# Designing a minibinder against Rv1276c

The surface covered by the binder is a largely nonpolar patch of helices and adjoining loops on Rv1276c, an uncharacterized protein from Mycobacterium tuberculosis. The binder, 86 residues long, lays its third and fourth helices across it.

Target sequence: MRHAKSAYPDGIADHDRPLAPRGIREAGLAGGWLRANLPAVDAVLCSTATRARQTLAHTGIDAPARYAERLYGAAPGTVIEEINRVGDNVTTLLVVGHEPTTSALAIVLASISGTDAAVAERISEKFPTSGIAVLRVAGHWADVEPGCAALVGFHVPR

Starting binder: SSDEIIEFLESSIEKAESEKEKAELREFYEKVKFVKDDDEESLVEILKALFILGIRASEEKDEKYLELLRELKEIVVRMFDEGGRR

Co-folded model of the target and the binder:
Amino acid sequence: MRHAKSAYPDGIADHDRPLAPRGIREAGLAGGWLRANLPAVDAVLCSTATRARQTLAHTGIDAPARYAERLYGAAPGTVIEEINRVGDNVTTLLVVGHEPTTSALAIVLASISGTDAAVAERISEKFPTSGIAVLRVAGHWADVEPGCAALVGFHVPR
Amino acid sequence: SSDEIIEFLESSIEKAESEKEKAELREFYEKVKFVKDDDEESLVEILKALFILGIRASEEKDEKYLELLRELKEIVVRMFDEGGRR
């Protein structure tokens, strides 16, 4: 999931920029969509950026969250390293991060044979704030690697 | 590295059997020949382009072209991960 729409108040460092009012509303819509359309999220990896933390909070997801500074401006391989540390008791993982990493990660993890062409087109055009890419992963989190997943959905709460 | 992807593309264009595939690879070559491994936005656009080409090649059941696109993806992923460590 990409963090929700942020504000740009004067004198605030990028890491600490909060959500805009629209972003708060859309994070809530994203949380509603996740609960209605997917198995319950039972773990979260979240960037330490204020806008990512606030996005997670406004989703209403009630799951253990790991906040990692490494997820702020991460390369895809860095996010995969954090995913590889996830315990096998987890069945549904939410990752809250930033562009361009969210697009790159979804595409890097996706297998071509497991991907819907319409979903691929949408993600290739734009990954907006509050956007959610859905990937199906088989096996252990420690074995997550490029091309291991099926990219099965893409949702933008509007 | 950018040299690795350029060399791979030049060889792949020469070896491609379809004029459509050659044209796609040449257009891709023009997009990537000046991209550096610390240009994350350009690397993401390259990954997106490779993904779309891969989907189309899969629909056409062109397994040779799919393997070529998978190798290109691996090179670009390495460039992205190496650039992100700086």

All structures and outcomes here come from computer prediction, and none has been measured. Each trial alters the running best, initially the starting binder, and is compared with it. Substitutions are always in the binder.

## Trial 1: Phe51→Ala

Phe51, on helix 3, nestles among the target's Ile107, Ala110, Ile112, Thr115, Ala120 and Leu151. The predicted binding outlook for Phe51→Ala is strongly negative. The model no longer places the binder with any certainty, probably because a methyl group leaves this hydrophobic pocket empty. Phe51 stays.

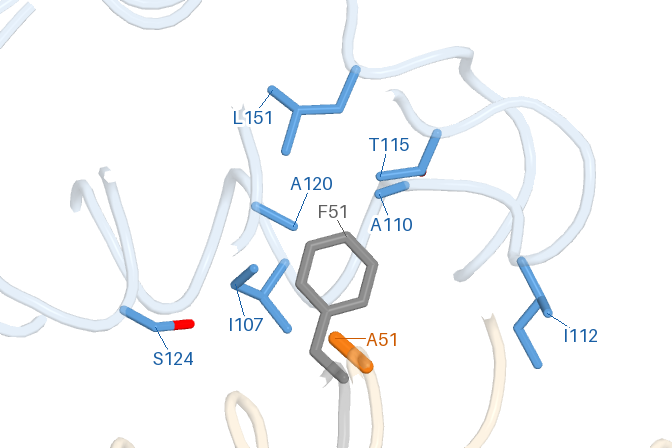
Phe51→Ala near target Ile107, Ile112 and Leu151, with the old side chain gray, the new one orange and target residues blue. Throughout, dashed lines are the polar contacts of just the one model drawn; the text counts only contacts that most of the models share.

## Trial 2: Ile52→Met

Ile52, on helix 3, lies against target Ala120, Glu121 and Ser124. In silico, Ile52→Met should raise affinity. Methionine keeps Ala120 and Glu121, while binder Lys73 loses hydrogen bonds to the backbone of target Ile107 and Ala110. The contacts do not explain the gain, though a flexible, unbranched chain may fit more comfortably. Met52 joins the running best.

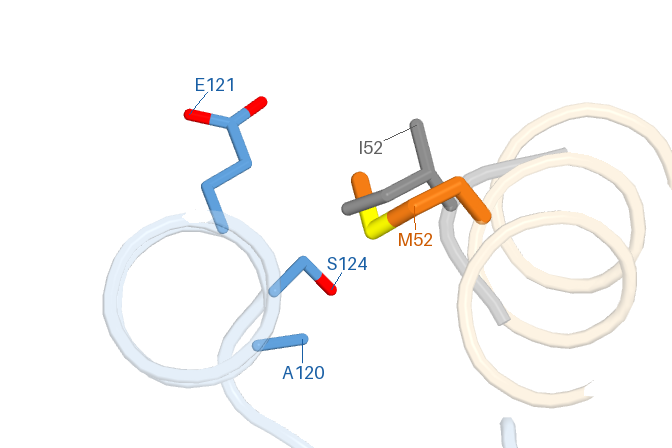
Ile52→Met beside target Ala120, Glu121 and Ser124.

## Trial 3: Gly54→Leu and Asp81→Asn

Gly54, on helix 3, only grazes target Ile112, and Asp81, on helix 4, hydrogen-bonds to the backbone of target Gly77. The binder bearing both substitutions is predicted to stick worse than the running best. Asn81 keeps the hydrogen bond, and Leu54 meets Ile112 while binder Leu66 loses it. Crowding is plausible, but the two effects cannot be separated. Neither substitution is kept.

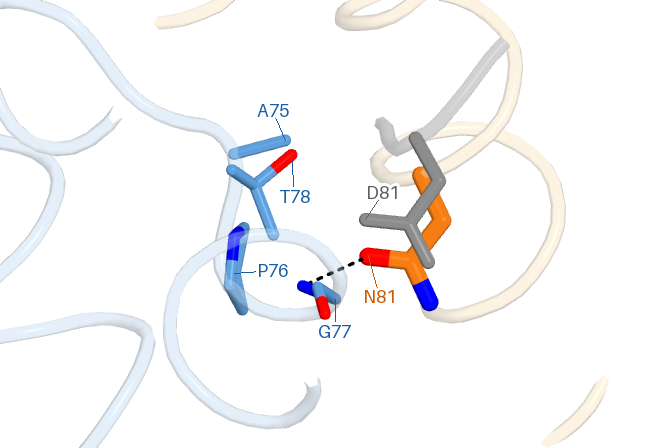
Asp81→Asn near target Pro76, Gly77 and Thr78.

## Trial 4: Leu66→Glu and Phe80→Trp

On helix 4, Leu66 touches target Ile112, and Phe80 rests on target Ala75, Pro76 and Ala104. The computed outlook for this pair is positive. Glu66 still contacts Ile112, presumably through its methylene groups, and Trp80 adds target Pro100 to the old partners. The larger ring may cover more nonpolar surface, although this trial alone cannot assign credit. Both are carried forward.

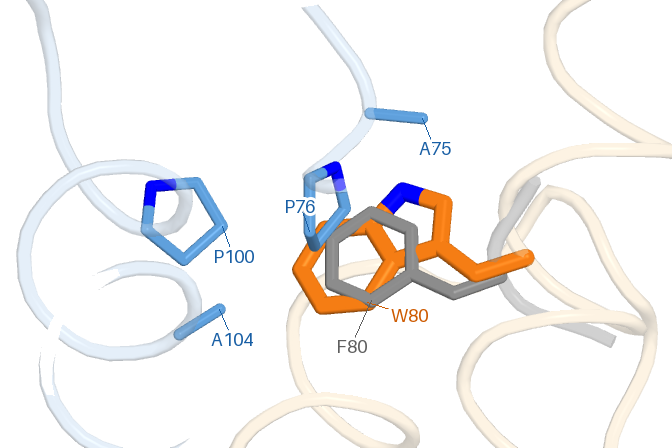
Phe80→Trp among target Ala75, Pro76, Pro100 and Ala104.

## Trial 5: Arg70→Gln

Arg70, on helix 4, has no lasting contact with the target at this stage. In silico, Arg70→Gln should leave affinity about the same. Glutamine brushes target Ile112, Pro146 and Gly147, contacts that seem too light to matter. Arg70 remains.

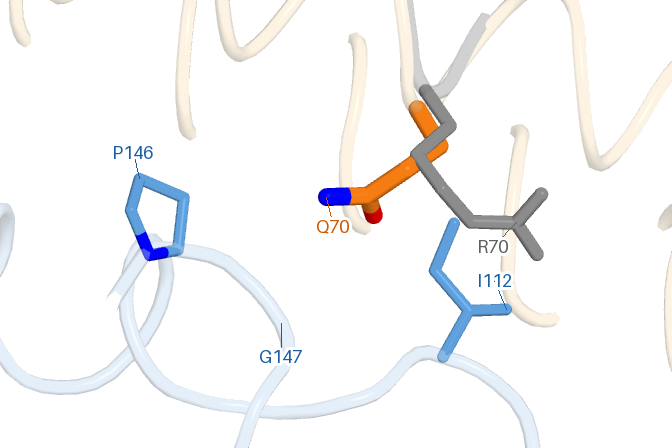
Arg70→Gln near target Ile112, Pro146 and Gly147.

## Trial 6: Lys73→Ile

Lys73, on helix 4, hydrogen-bonds to the backbone of target Val108. The binder bearing Lys73→Ile is expected to hold the target better than the running best. Isoleucine makes nonpolar contact with Val108, and binder Phe51 now reaches target Leu151. Burying a charge costs favorable interactions with water, so a hydrocarbon probably suits this spot even at the price of a hydrogen bond. Ile73 is adopted.

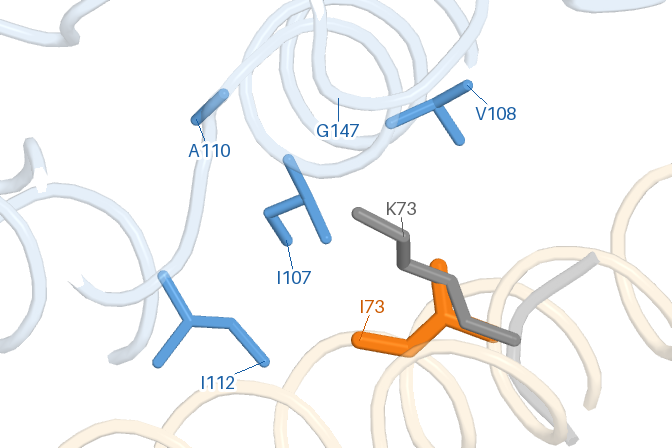
Lys73→Ile beside target Ile107, Val108 and Ala110.

## Trial 7: Leu47→Tyr and Phe51→Tyr

Leu47, on helix 3, contacts target Ala104, while Phe51 fills its pocket one turn along. The predicted outlook for the two tyrosines is strongly negative. Tyr47 still meets Ala104, and Tyr51 hydrogen-bonds to target Thr115 but loses Leu151. Extra bulk or buried hydroxyl groups could be responsible, at either position. Both are discarded.

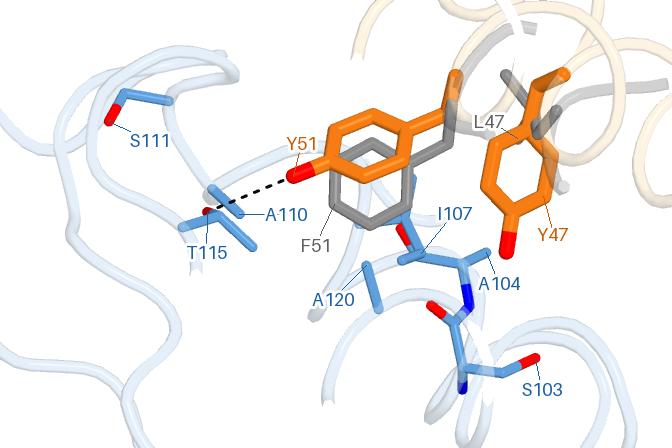
Leu47→Tyr and Phe51→Tyr near target Ala104, Ile107 and Thr115.

## Trial 8: Glu74→Phe

Glu74, on helix 4, leans against target Pro146. In silico, Glu74→Phe should make little difference to affinity. The ring touches both Pro146 and Gly147, but this loop probably lies at the rim of the site, where added contact earns little. The running best is unchanged.

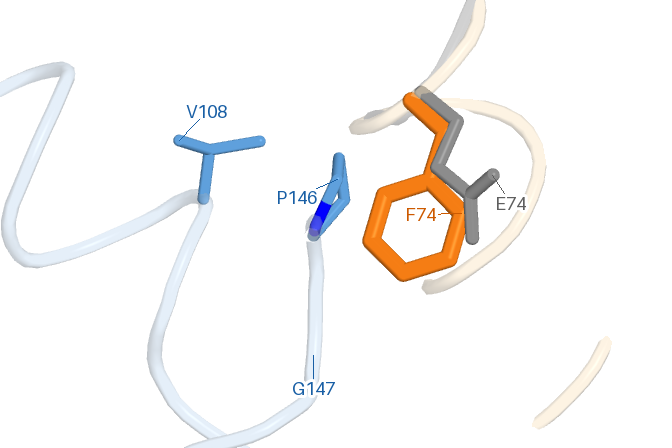
Glu74→Phe beside target Pro146 and Gly147.

## Trial 9: Lys48→Leu

Lys48, on helix 3, runs alongside target Ile107 and Ser124. The binder bearing Lys48→Leu is predicted to stick less well than the running best. Leucine keeps both partners, but binder Phe51 loses target Leu151 and binder Met52 loses target Ser124. A branched side chain may unsettle its neighbors where slender lysine does not. Lys48 stays.

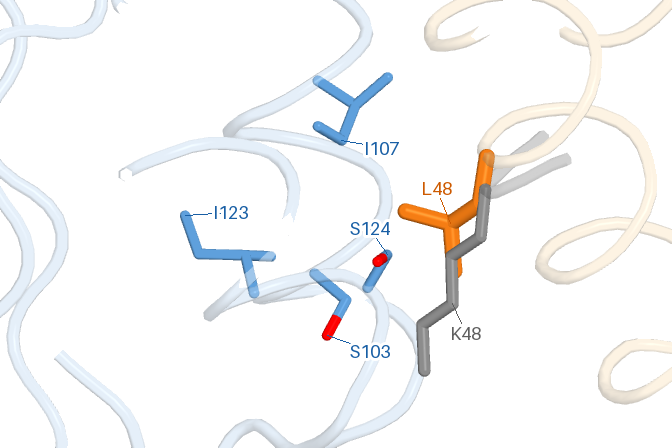
Lys48→Leu near target Ile107 and Ser124.

## Trial 10: Glu74→Asp

Glu74 again starts in contact with target Pro146. The modelled outlook for Glu74→Asp is neutral. The shorter acid hardly reaches Pro146, while binder Arg70 gains hydrogen bonds to the backbone of target Val108 and Ala110. With phenylalanine also tolerated, position 74 appears permissive. Glu74 is retained.

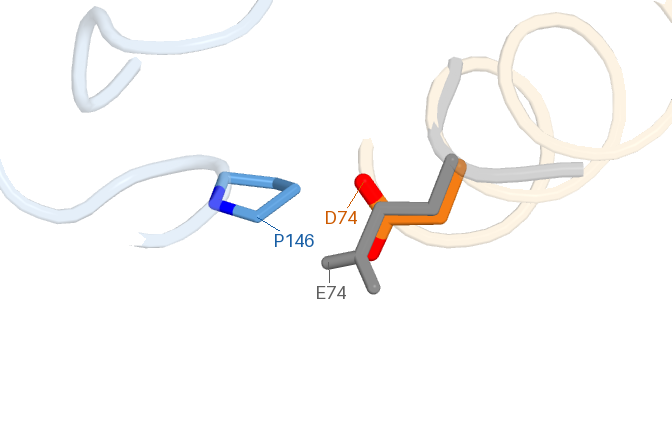
Glu74→Asp beside target Pro146.

## Trial 11: Glu66→Asp

Glu66 lies against target Ile112. In silico, Glu66→Asp should lower affinity sharply. Aspartate has the same charge but one methylene fewer, and only skims Ile112. Leucine and glutamate both make this contact, suggesting that reach matters, although aspartate's poorer helix propensity may contribute. Glu66 stays.

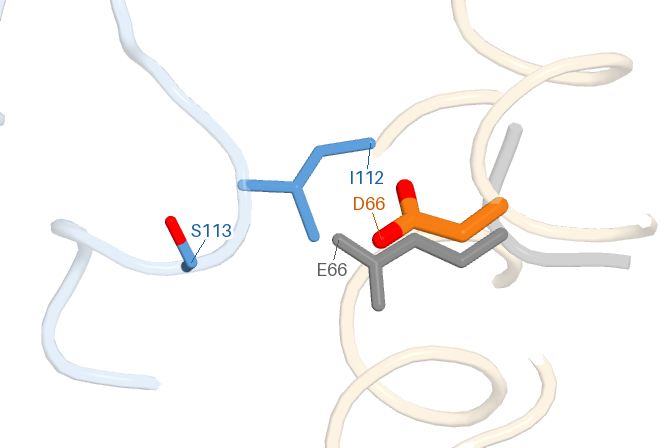
Glu66→Asp near target Ile112 and Ser113.

## Trial 12: Gly54→Ile

Gly54 sits just within reach of target Ile112. The binder bearing Gly54→Ile is expected to stick far worse than the running best. Ile54 contacts Ile112, but binder Ile55 loses both that residue and target Ala120. The new side chain likely acts as a wedge between the proteins. Gly54 remains.

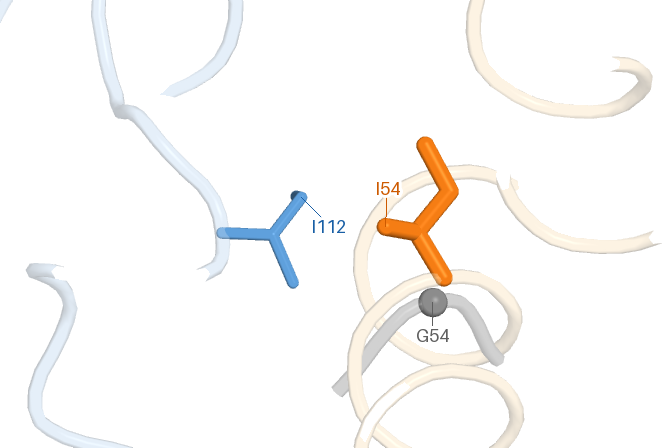
Gly54→Ile beside target Ile112.

## Trial 13: Val44→Leu and Phe51→Leu

Val44, on helix 3, touches target Pro100, and Phe51 occupies the pocket between target Ile107 and Ile112. The predicted outlook for the two leucines is neutral. Leu44 extends to target Ser103 and Ala104, whereas Leu51 keeps only Ile107. A gain at 44 may offset a loss at 51, or leucine may simply suffice there. Neither is carried forward.

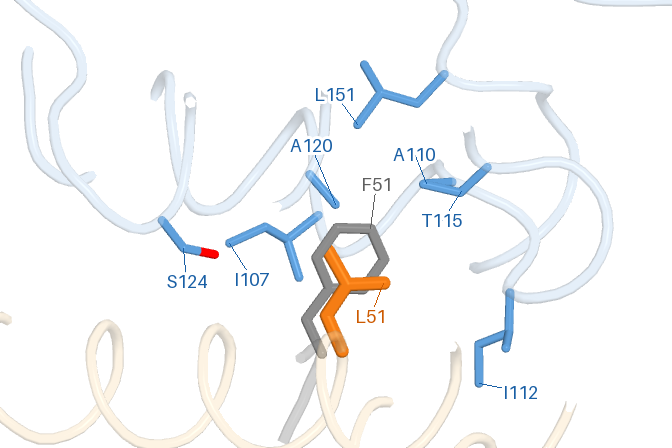
Phe51→Leu among target Ile107, Ile112, Ala120 and Leu151.

## Trial 14: Leu47→Asn

Leu47 rests against target Ala104. In silico, Leu47→Asn should greatly lower affinity. Asparagine makes only faint contact with target Ile107 and Val108, and binder Phe51 loses target Leu151. A polar amide is probably ill suited to these hydrocarbon surroundings, despite being close to leucine in size. Leu47 stays.

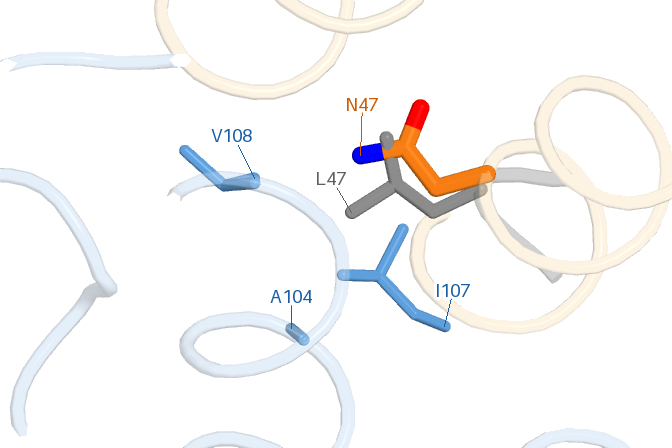
Leu47→Asn near target Ala104, Ile107 and Val108.

## Trial 15: Ile55→Pro

Ile55, on helix 3, covers target Ile112, Thr115, Ala117 and Ala120. The binder bearing Ile55→Pro is predicted to hold the target much more weakly than the running best. Proline retains only Ala117, and binder Phe51 loses Ile112. Lacking a backbone NH, proline may distort the helix as well as uncovering the patch. Ile55 is retained.

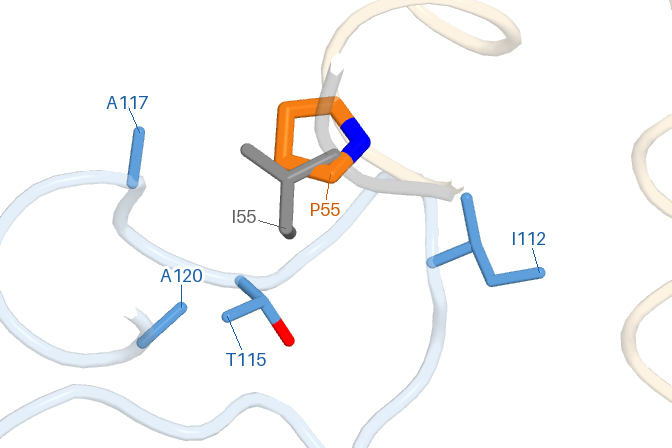
Ile55→Pro near target Ile112, Thr115, Ala117 and Ala120.

## Trial 16: Trp80→Phe

Trp80 spans target Ala75, Pro76, Pro100 and Ala104. The computed outlook for Trp80→Phe is negative. The smaller ring loses Pro100 and keeps the rest. This reversal isolates one half of trial 4 and supports a contribution from tryptophan itself, probably through its longer reach. Trp80 stays.

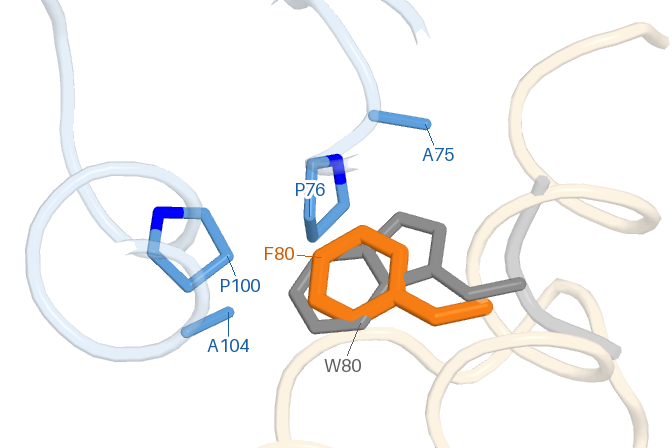
Trp80→Phe among target Ala75, Pro76, Pro100 and Ala104.

## Trial 17: Gly54→Phe

Gly54 makes only glancing contact with target Ile112. In silico, Gly54→Phe should cut affinity severely. The ring meets Ile112, while binder Phe51 loses both Ile112 and target Thr115. Every larger residue tried at 54 coincides with another binder residue losing Ile112, which suggests a lack of room. Gly54 remains.

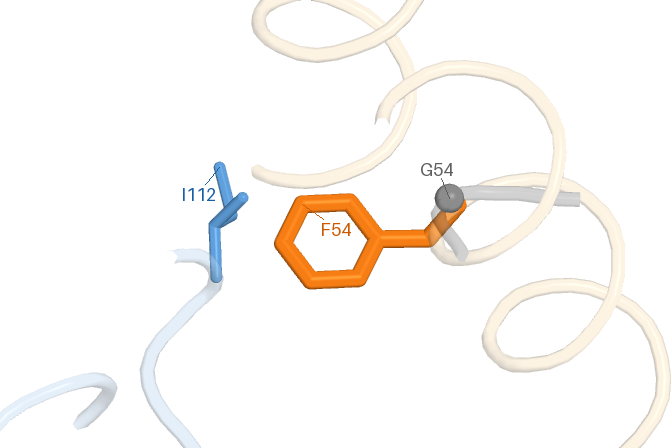
Gly54→Phe beside target Ile112.

## Trial 18: Val77→Ala

Val77, on helix 4, contacts target Val108. The binder bearing Val77→Ala is predicted to stick better than the running best. Alanine preserves that contact, and binder Leu47 gains target Ile107. The smaller residue may let the helices settle closer, and alanine also favors helical structure more than valine does. Ala77 is adopted.

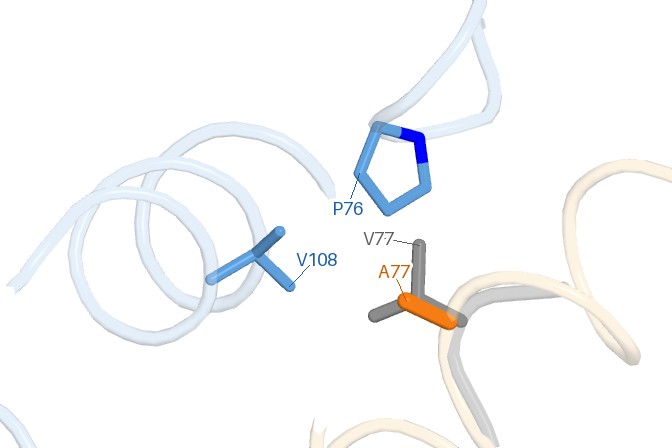
Val77→Ala near target Pro76 and Val108.

## The final design

The best design overall carries Ile52→Met, Leu66→Glu, Lys73→Ile, Val77→Ala and Phe80→Trp. It is predicted to bind far better than the starting binder, and the model is confident of its interface.

Final binder: SSDEIIEFLESSIEKAESEKEKAELREFYEKVKFVKDDDEESLVEILKALFMLGIRASEEKDEKYEELLRELIEIVARMWDEGGRR

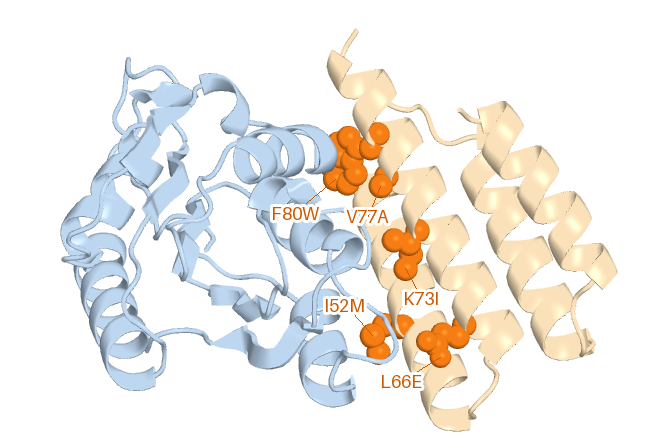
The whole final complex, with the target pale blue, the binder pale orange and side chains that differ from the start as orange spheres.

## What this target wants from a binder

The predictions favor a hydrophobic center on helix 3. Binder Phe51 fills the pocket lined by target Ile107, Ile112 and Leu151, flanked by Leu47 against target Ala104 and Ile55 against target Ala117 and Ala120. Leucine at 51 is tolerated, at least alongside Leu44. Near target Ser124, long unbranched side chains are preferred, lysine at 48 and methionine at 52.

On helix 4, the predictions favor isoleucine at 73 and small alanine at 77, both against target Val108, and tryptophan at 80 to span target Pro76 and Pro100. Position 66 appears to need enough length to reach target Ile112.

Polar contacts complete the modelled interface. Binder Arg70 hydrogen-bonds to the backbone of target Val108 and Ala110, binder Asp81 does so to target Gly77, and binder Arg85 forms a salt bridge with target Glu81. Their individual value is not established, and positions 70 and 74 tolerate the replacements tried.

The predictions argue against alanine at 51, asparagine at 47, tyrosines at 47 and 51 together, proline at 55, aspartate at 66 and bulk in place of Gly54. They favor side chains that fit the available space without displacing their neighbors.